A proline on an exposed strand marks this site on the target, an FHA domain-containing protein from Pseudomonadota. Its ring lies in a stretch of nonpolar side chains bordered by acidic loops, facing two helices of an 83-residue minibinder.

Target sequence: MALTDVQKADVDAPYIDGELIPVPAAAGELIPAGTIVCINADGLAVGGQVAPDLVYAGRAEERADNTGGGNGDIPVLVRRHKAFRWANDGTVTQAALGKRIFILDNRTLTNAAGIDDTTHSPSGVVVMLASDGVWTE

Starting binder sequence: DYRKAMRRIREMYYFLKYYIYYKKKKKKKKDDDDDDDDKYIKIMIKSFIKYLENKLKKFKNEGYDEDAIKEIENMIEELKKLL

Predicted complex (target, then binder):
């Protein structure tokens, strides 16, 4: 397939430093420091959990306590672009390297048989499996 | 340490400014007003202003460096202009 004239041209795809971002917390959420943060369909931060259609966002830089608040009343500070270690539920093996597996709770990942994106949300990409846990980006 | 806190604050502040700038640039090209994007952007700004106001109160109560306090005050003022 030959490129069009537009596709042959260089483009200015700008970038920014987004390693720590503030994402508005969903109403009633409590997100402890160091835990998995996801973004729901409304663009609001929720904790890692068993649910479909959440987007893994990163690790909570500090505790965010929105348990009496409405949508967006405070932000979750999400640390990104790092390898973070999560707990292995016992089902994650070296076969998961380079893949996204699934979020089981706000600190635990799973690759158990029968789990897929219809019931669970994908994790970050597995970059290292060690005796201390599963490291993802 | 307030220096580490200020680095975090600056990083998030500039992320929000760049995010808003690129959203406006895209809308200017289409010249079409989308309420959903504007509502979400305002939620992001308001939530971060709340975070900055809480940090400002803490910095003032703990007697932190006046330059850091002024920097946070300026950030809040600039973000409010975008609402």
């Amino acid at each position: 397939m030959a490129l069009t004239d537009v596709q042959k041209a260089d483009v200015d795809a700008p970038y920014i430093d987004g390693e720590l971002i503030p994402v508005p917390a969903a109403a009633g959420e409590l997100i402890p420091a160091g835990t998995i943060v996801c973004i729901n369909a409304d663009g609001l931060a929720v904790g890692g959990q068993v649910a479909p259609d959440l987007v893994y966002a990163g690790r909570a830089e500090e505790r965010a306590d929105n348990t009496g608040g409405g949508n967006g009343d405070i932000p979750v500070l999400v640390r990104r672009h790092k390898a973070f270690r999560w707990a292995n539920d016992g089902t994650v093996t070296q076969a998961a390297l380079g893949k996204r597996i699934f979020i089981l709770d706000n600190r635990t990942l799973t690759n158990a048989a029968g789990i897929d994106d219809t019931t669970h949300s994908p994790s970050g990409v597995v970059v290292m499996l060690a005796s201390d846990g599963v490291w993802t980006e | 340490d307030y220096r580490k806190a200020m680095r975090r604050i600056r990083e998030m502040y500039y992320f929000l400014k760049y995010y808003i700038y690129y959203k406006k640039k895209k809308k200017k090209k289409k010249d079409d007003d989308d309420d959903d994007d504007d509502k979400y952007i305002k939620i992001m700004i308001k939530s971060f202003i709340k975070y900055l106001e809480n940090k400002l109160k803490k910095f003032k109560n703990e007697g932190y460096d006046e330059d850091a306090i002024k920097e946070i005050e300026n950030m809040i003022e600039e973000l409010k202009k975008l609402l």

All structures here are predicted, and every outcome is computed from the modelled interface rather than measured.

That proline, target Pro24, is initially surrounded by Tyr40, Ile43, Met44 and Ser47 of binder helix 2. Further along, binder Phe48 meets target Pro22, and binder Tyr51 covers target Pro75 and Leu77. Helix 1 lies across the target's Ile16, Leu20 and Ile21. Each round makes substitutions in the reference, the best binder so far.

Round 1 combines Glu11Met, Met44Ile and Tyr51Phe, and predicted affinity is far lower. In the reference, binder Glu11 hydrogen-bonds to the backbone of target Glu19 and Leu20. Methionine may be a poor replacement for that polar group, but the variant cannot be placed reliably on the target, so the cause stays open.

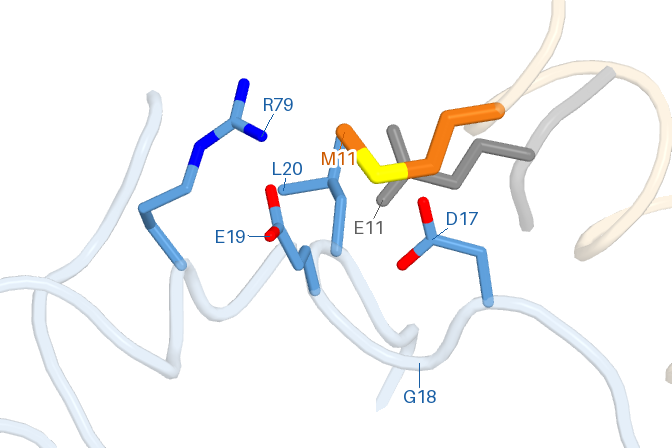
Binder substitution Glu11Met, with the old side chain gray, the new one orange, and target residues including Glu19 and Leu20 blue. The close-ups each come from a single predicted structure, whose polar contacts are dashed; the description keeps to bonds found in a majority of the models.

Round 2 tries Arg8Asp, Met12Ile and Phe15Gln, which greatly underperform in silico. No dependable complex emerges. Binder Arg8 forms salt bridges with target Glu61 and Glu62, which would probably repel an aspartate. The other substitutions alter nonpolar contacts around target Ile21 and may also contribute.

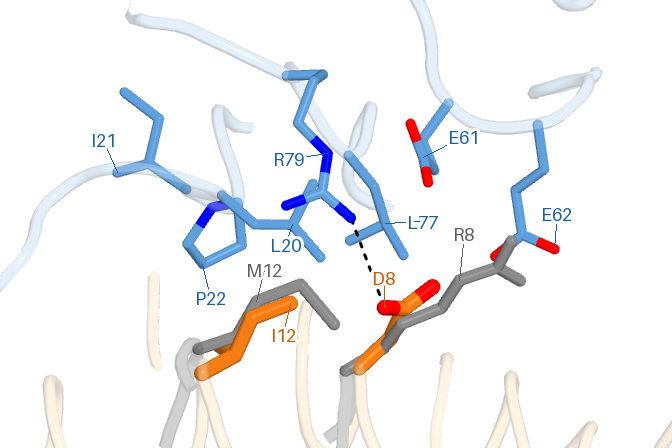
Arg8Asp and Met12Ile near target Leu20, Glu61, Glu62 and Leu77.

Round 3 makes Ile43Met, which is predicted to strengthen binding and is carried forward. Isoleucine touches only target Pro24, whereas the longer, unbranched methionine also reaches Leu44, Asn71 and Gly72. Nearby, binder Ser47 trades packing contacts for hydrogen bonds to the backbone of target Gly72 and Ile74, and binder Lys55 gains a salt bridge to target Glu62. The extra reach plausibly seats helix 2 better.

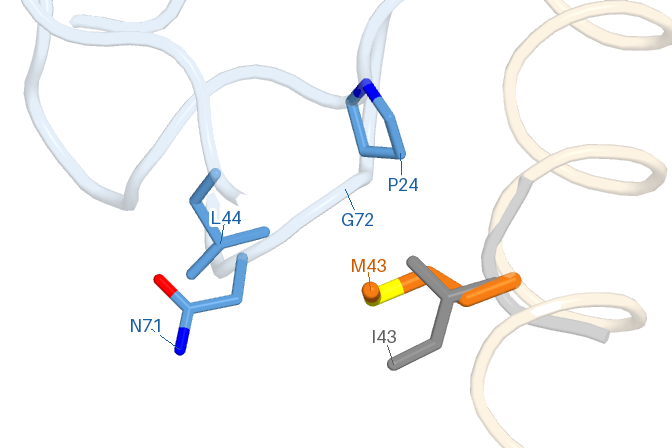
Ile43Met among target Pro24, Leu44, Asn71 and Gly72.

Round 4 tests Asp35Ala, and predicted affinity is essentially unchanged. Neither side chain at this helix 2 position keeps contact with the target, and the reference stands.

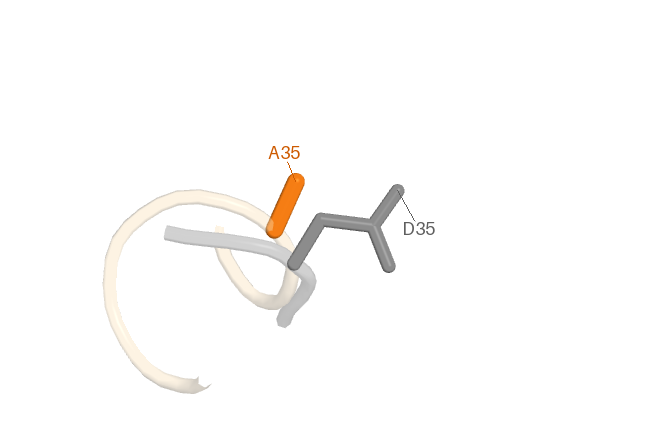
Asp35Ala, with no target residue near enough to show.

Round 5 brings Glu11Asn, Tyr40Asn and Met43Asn, a set computed to be highly unfavorable. Binder Tyr40 ordinarily rests against target Pro24 and hydrogen-bonds to the backbone of target Gly43. Short, polar asparagines at 40 and 43 would likely leave the proline poorly covered, although there is no trustworthy model of the variant to confirm this.

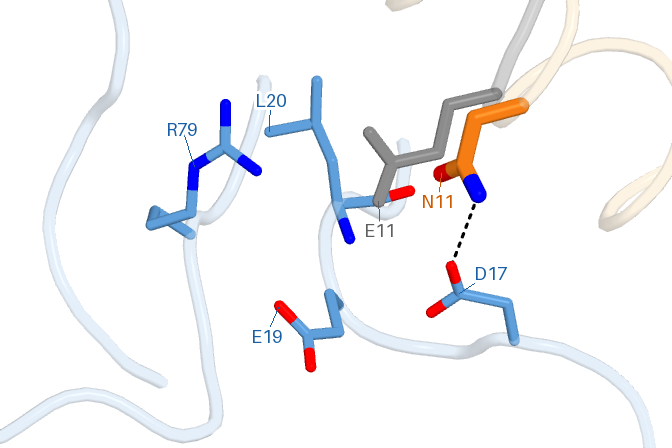
Glu11Asn beside target Glu19, Leu20 and Arg79.

Round 6 introduces Lys55Tyr, and the variant is expected to be a weaker binder. The lysine's salt bridge to target Glu62 gives way to a glancing contact from a neutral ring. Losing the charge pair is the likely cost, and the binder keeps Lys55.

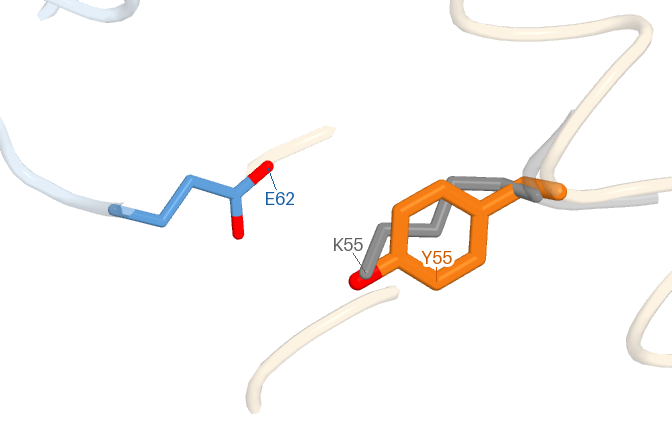
Lys55Tyr next to target Glu62.

Round 7 joins Met12Lys, Tyr51Trp and Lys55Trp, which are predicted to weaken binding severely. Binder Met12 sits among target Leu20, Ile21, Pro22 and Leu77, a greasy setting where a charge should be costly. The tryptophans add bulk and replace both partners of target Glu62 on helix 2. Any of these could explain why no convincing bound arrangement appears.

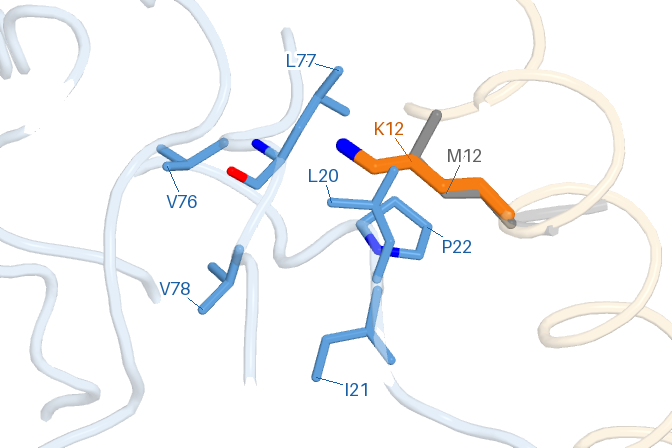
Met12Lys, overlaid on the earlier design's pose, near target Leu20, Ile21, Pro22 and Leu77.

Round 8 makes Tyr64Glu, which performs on a par with the reference in silico and is not kept. This binder loop position has no lasting contact with the target before or after.

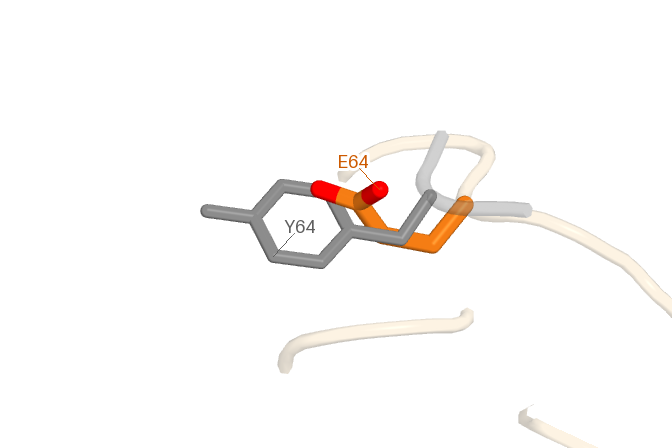
Tyr64Glu, with no target residue close enough to draw.

Round 9 combines Phe15Trp, Lys50Asn and Leu82Lys; predicted affinity is higher, and all three enter the reference. Binder Lys50 only grazes target Asp73 and Ile74, while asparagine hydrogen-bonds to the Asp73 backbone. The tryptophan retains target Ile21 and Pro22 but loses Ile16, and position 82 on helix 3 stays out of contact. The new hydrogen bond or the larger ring may be responsible. Binder Tyr51 and Lys55 lose their polar links to target Glu62 here, so those appear dispensable in this context.

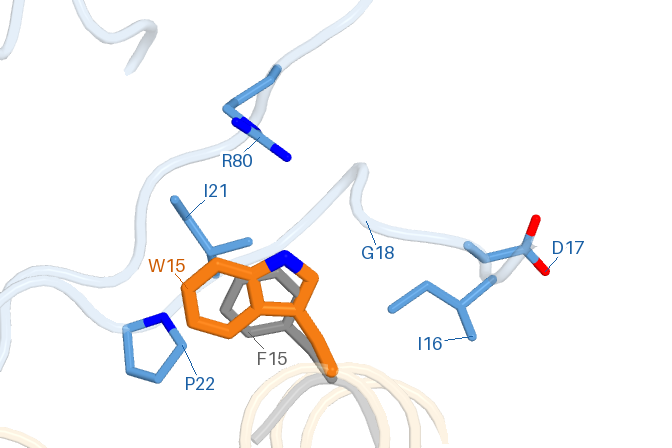
Phe15Trp beside target Ile16, Ile21 and Pro22.

Round 10 tries Glu11Gln, Tyr40Gln and Met43Lys, giving what is expected to be a much weaker binder. Its placement on the target is uncertain. As in round 5, polar side chains replace the ring and the methionine around target Pro24, which suggests that this patch prefers nonpolar cover.

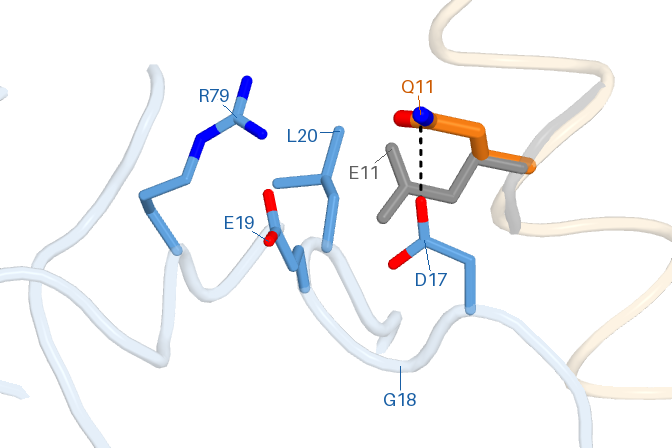
Glu11Gln near target Glu19, Leu20 and Arg79.

Round 11 tests Glu11His, which is computed to be about neutral. Histidine preserves the backbone hydrogen bonds to target Glu19 and Leu20, adds one to target Asp17, and removes a close pairing of negative charges. Binder Trp15 meanwhile loses contact with target Pro22, perhaps offsetting those gains. Glutamate stays.

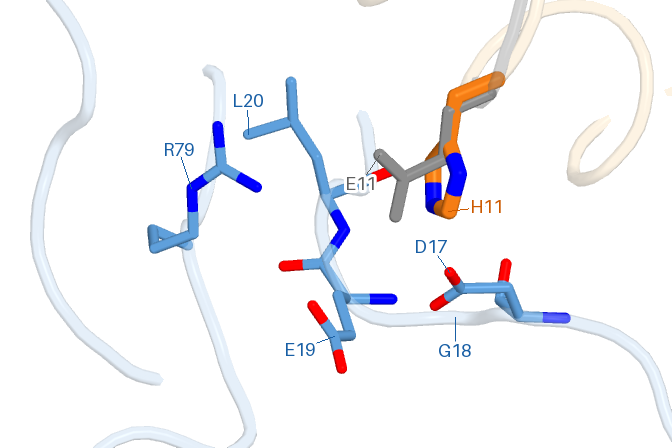
Glu11His alongside target Asp17, Glu19 and Leu20.

Round 12 introduces Trp15His, Met43Phe and Tyr51Lys, and the variant underperforms badly in silico. With no reliable complex to inspect, the old contacts offer the only clue: histidine would give target Ile21 and Pro22 less nonpolar surface, and lysine would put a charge where a ring covers target Pro75 and Leu77.

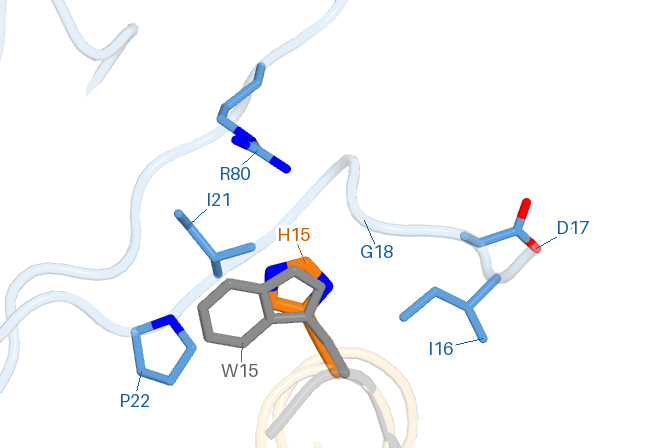
Trp15His, overlaid on the earlier design's pose, near target Ile16, Ile21 and Pro22.

Round 13 makes Met12Ile, Tyr18Val and Met43Tyr, and predicted affinity is much lower. Isoleucine loses target Ile21, valine still touches target Ile16, and tyrosine misses target Gly72. Binder Ser47 gives up its hydrogen bonds to the target backbone, and binder Glu11 loses its bond to target Glu19. A rigid ring at 43 may fit less well than methionine, though its effect is not isolated.

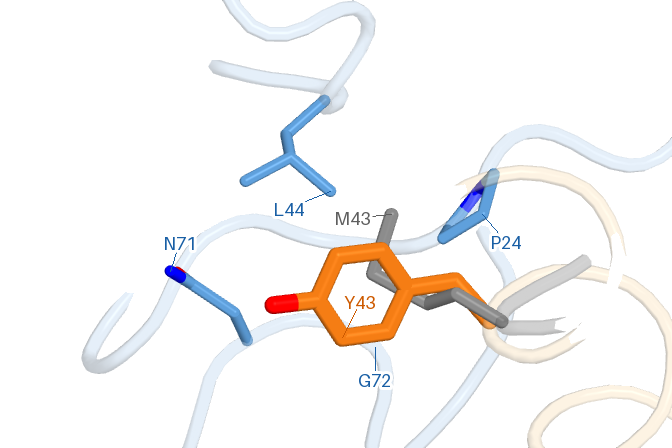
Met43Tyr among target Pro24, Leu44, Asn71 and Gly72.

Round 14 brings Glu11Arg, Tyr22Leu and Met43Phe, together computed to be strongly unfavorable. Arginine forms a salt bridge with target Asp17, but abandons the backbone hydrogen bonds and approaches the target's like-charged Arg79. Phenylalanine misses target Leu44 and Gly72, and binder Ser47 again loses its hydrogen bonds. Binder position 22 makes no steady contact in either model, so the other two are likelier causes.

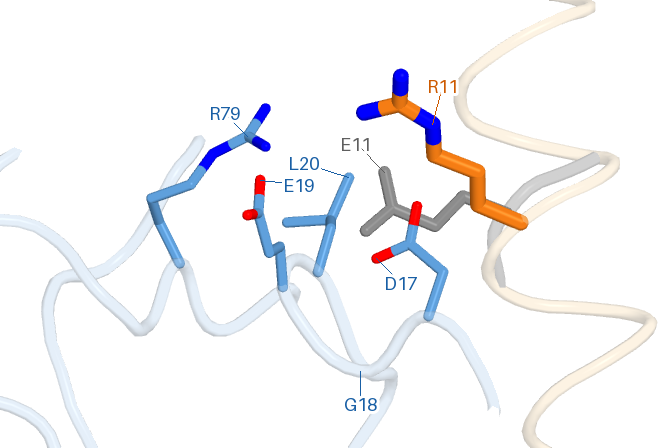
Glu11Arg near target Asp17, Glu19, Leu20 and Arg79.

Round 15 combines Glu11Ile, Phe48Gln and Tyr51Asn, which are predicted to weaken binding sharply. Isoleucine's side chain cannot hydrogen-bond, and the amides remove the rings lying on target Pro22, Pro75 and Leu77. Either loss could be why the variant finds no well-defined position.

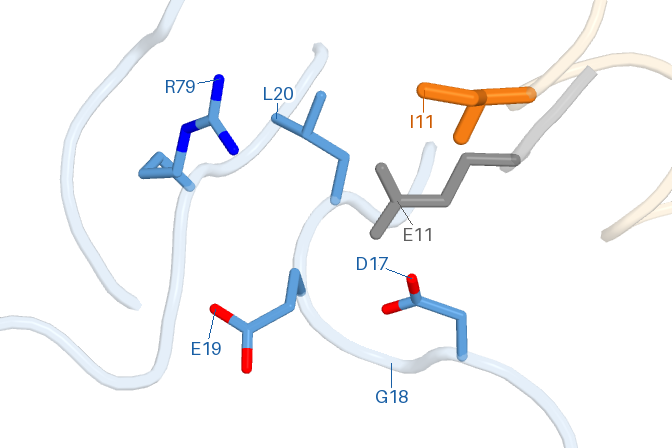
Glu11Ile beside target Glu19, Leu20 and Arg79.

Round 16 tries Met12Val, Tyr18Asn and Met44Val, and the variant outperforms the reference in silico, replacing it. Binder Val12 keeps target Leu20, Pro22 and Leu77 while losing Ile21; the asparagine still touches target Ile16, and the other valine target Pro24. Binder Tyr22 now reaches target Pro14 and Ile16, so smaller side chains may let the helices settle differently. Binder Ser47 loses its hydrogen bonds here too, which means that loss alone cannot explain rounds 13 and 14.

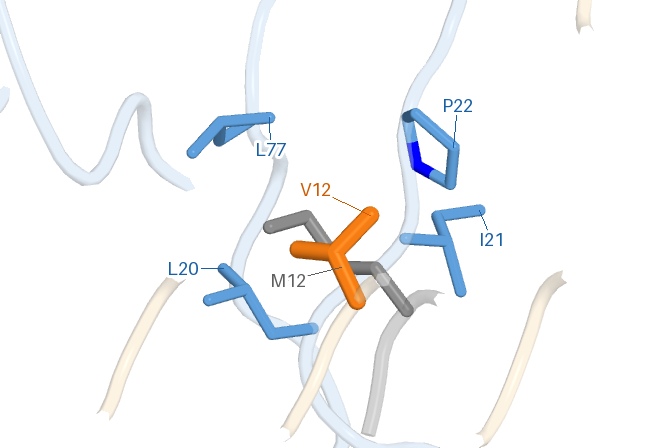
Met12Val among target Leu20, Ile21, Pro22 and Leu77.

This design is the best overall, with predicted affinity far higher than at the start and a confidently modelled interface. It carries Met12Val, Phe15Trp, Tyr18Asn, Ile43Met, Met44Val, Lys50Asn and Leu82Lys.

Final binder sequence: DYRKAMRRIREVYYWLKNYIYYKKKKKKKKDDDDDDDDKYIKMVIKSFINYLENKLKKFKNEGYDEDAIKEIENMIEELKKKL

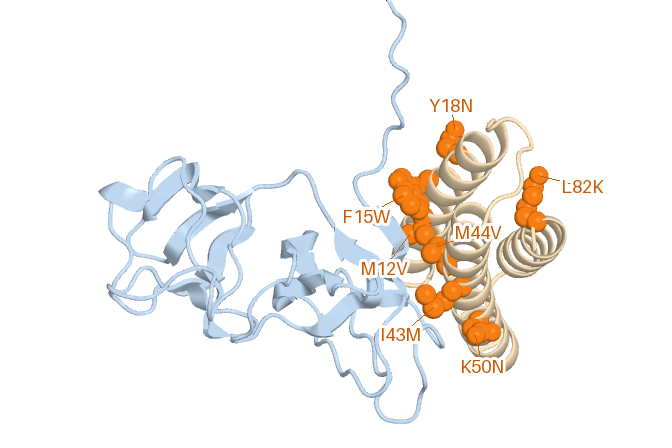
The final complex, with the target pale blue, the binder pale orange, and side chains that differ from the start as orange spheres.

The predictions favor nonpolar cover along the target's strands. Around target Pro24, that means tyrosine at binder position 40, valine or methionine at 44, and a flexible methionine at 43, the only gain traced to a single substitution. Across target Leu20, Ile21, Pro22, Pro75 and Leu77, the favored binders have valine or methionine at 12 and aromatic rings at 15, 48 and 51.

At the rim, they offer polar partners: arginine at 8 for target Glu61 and Glu62, glutamate or histidine at 11 for the backbone at target Leu20, and asparagine at 50 for the backbone of target Asp73. Lysine is preferred to tyrosine at 55. The remaining cautions rest on grouped substitutions and are less certain: avoid an acid at 8, a charge at 12, nonpolar residues or arginine at 11, polar or aromatic residues at 43, and small polar or charged replacements for the rings at 15, 40, 48 and 51.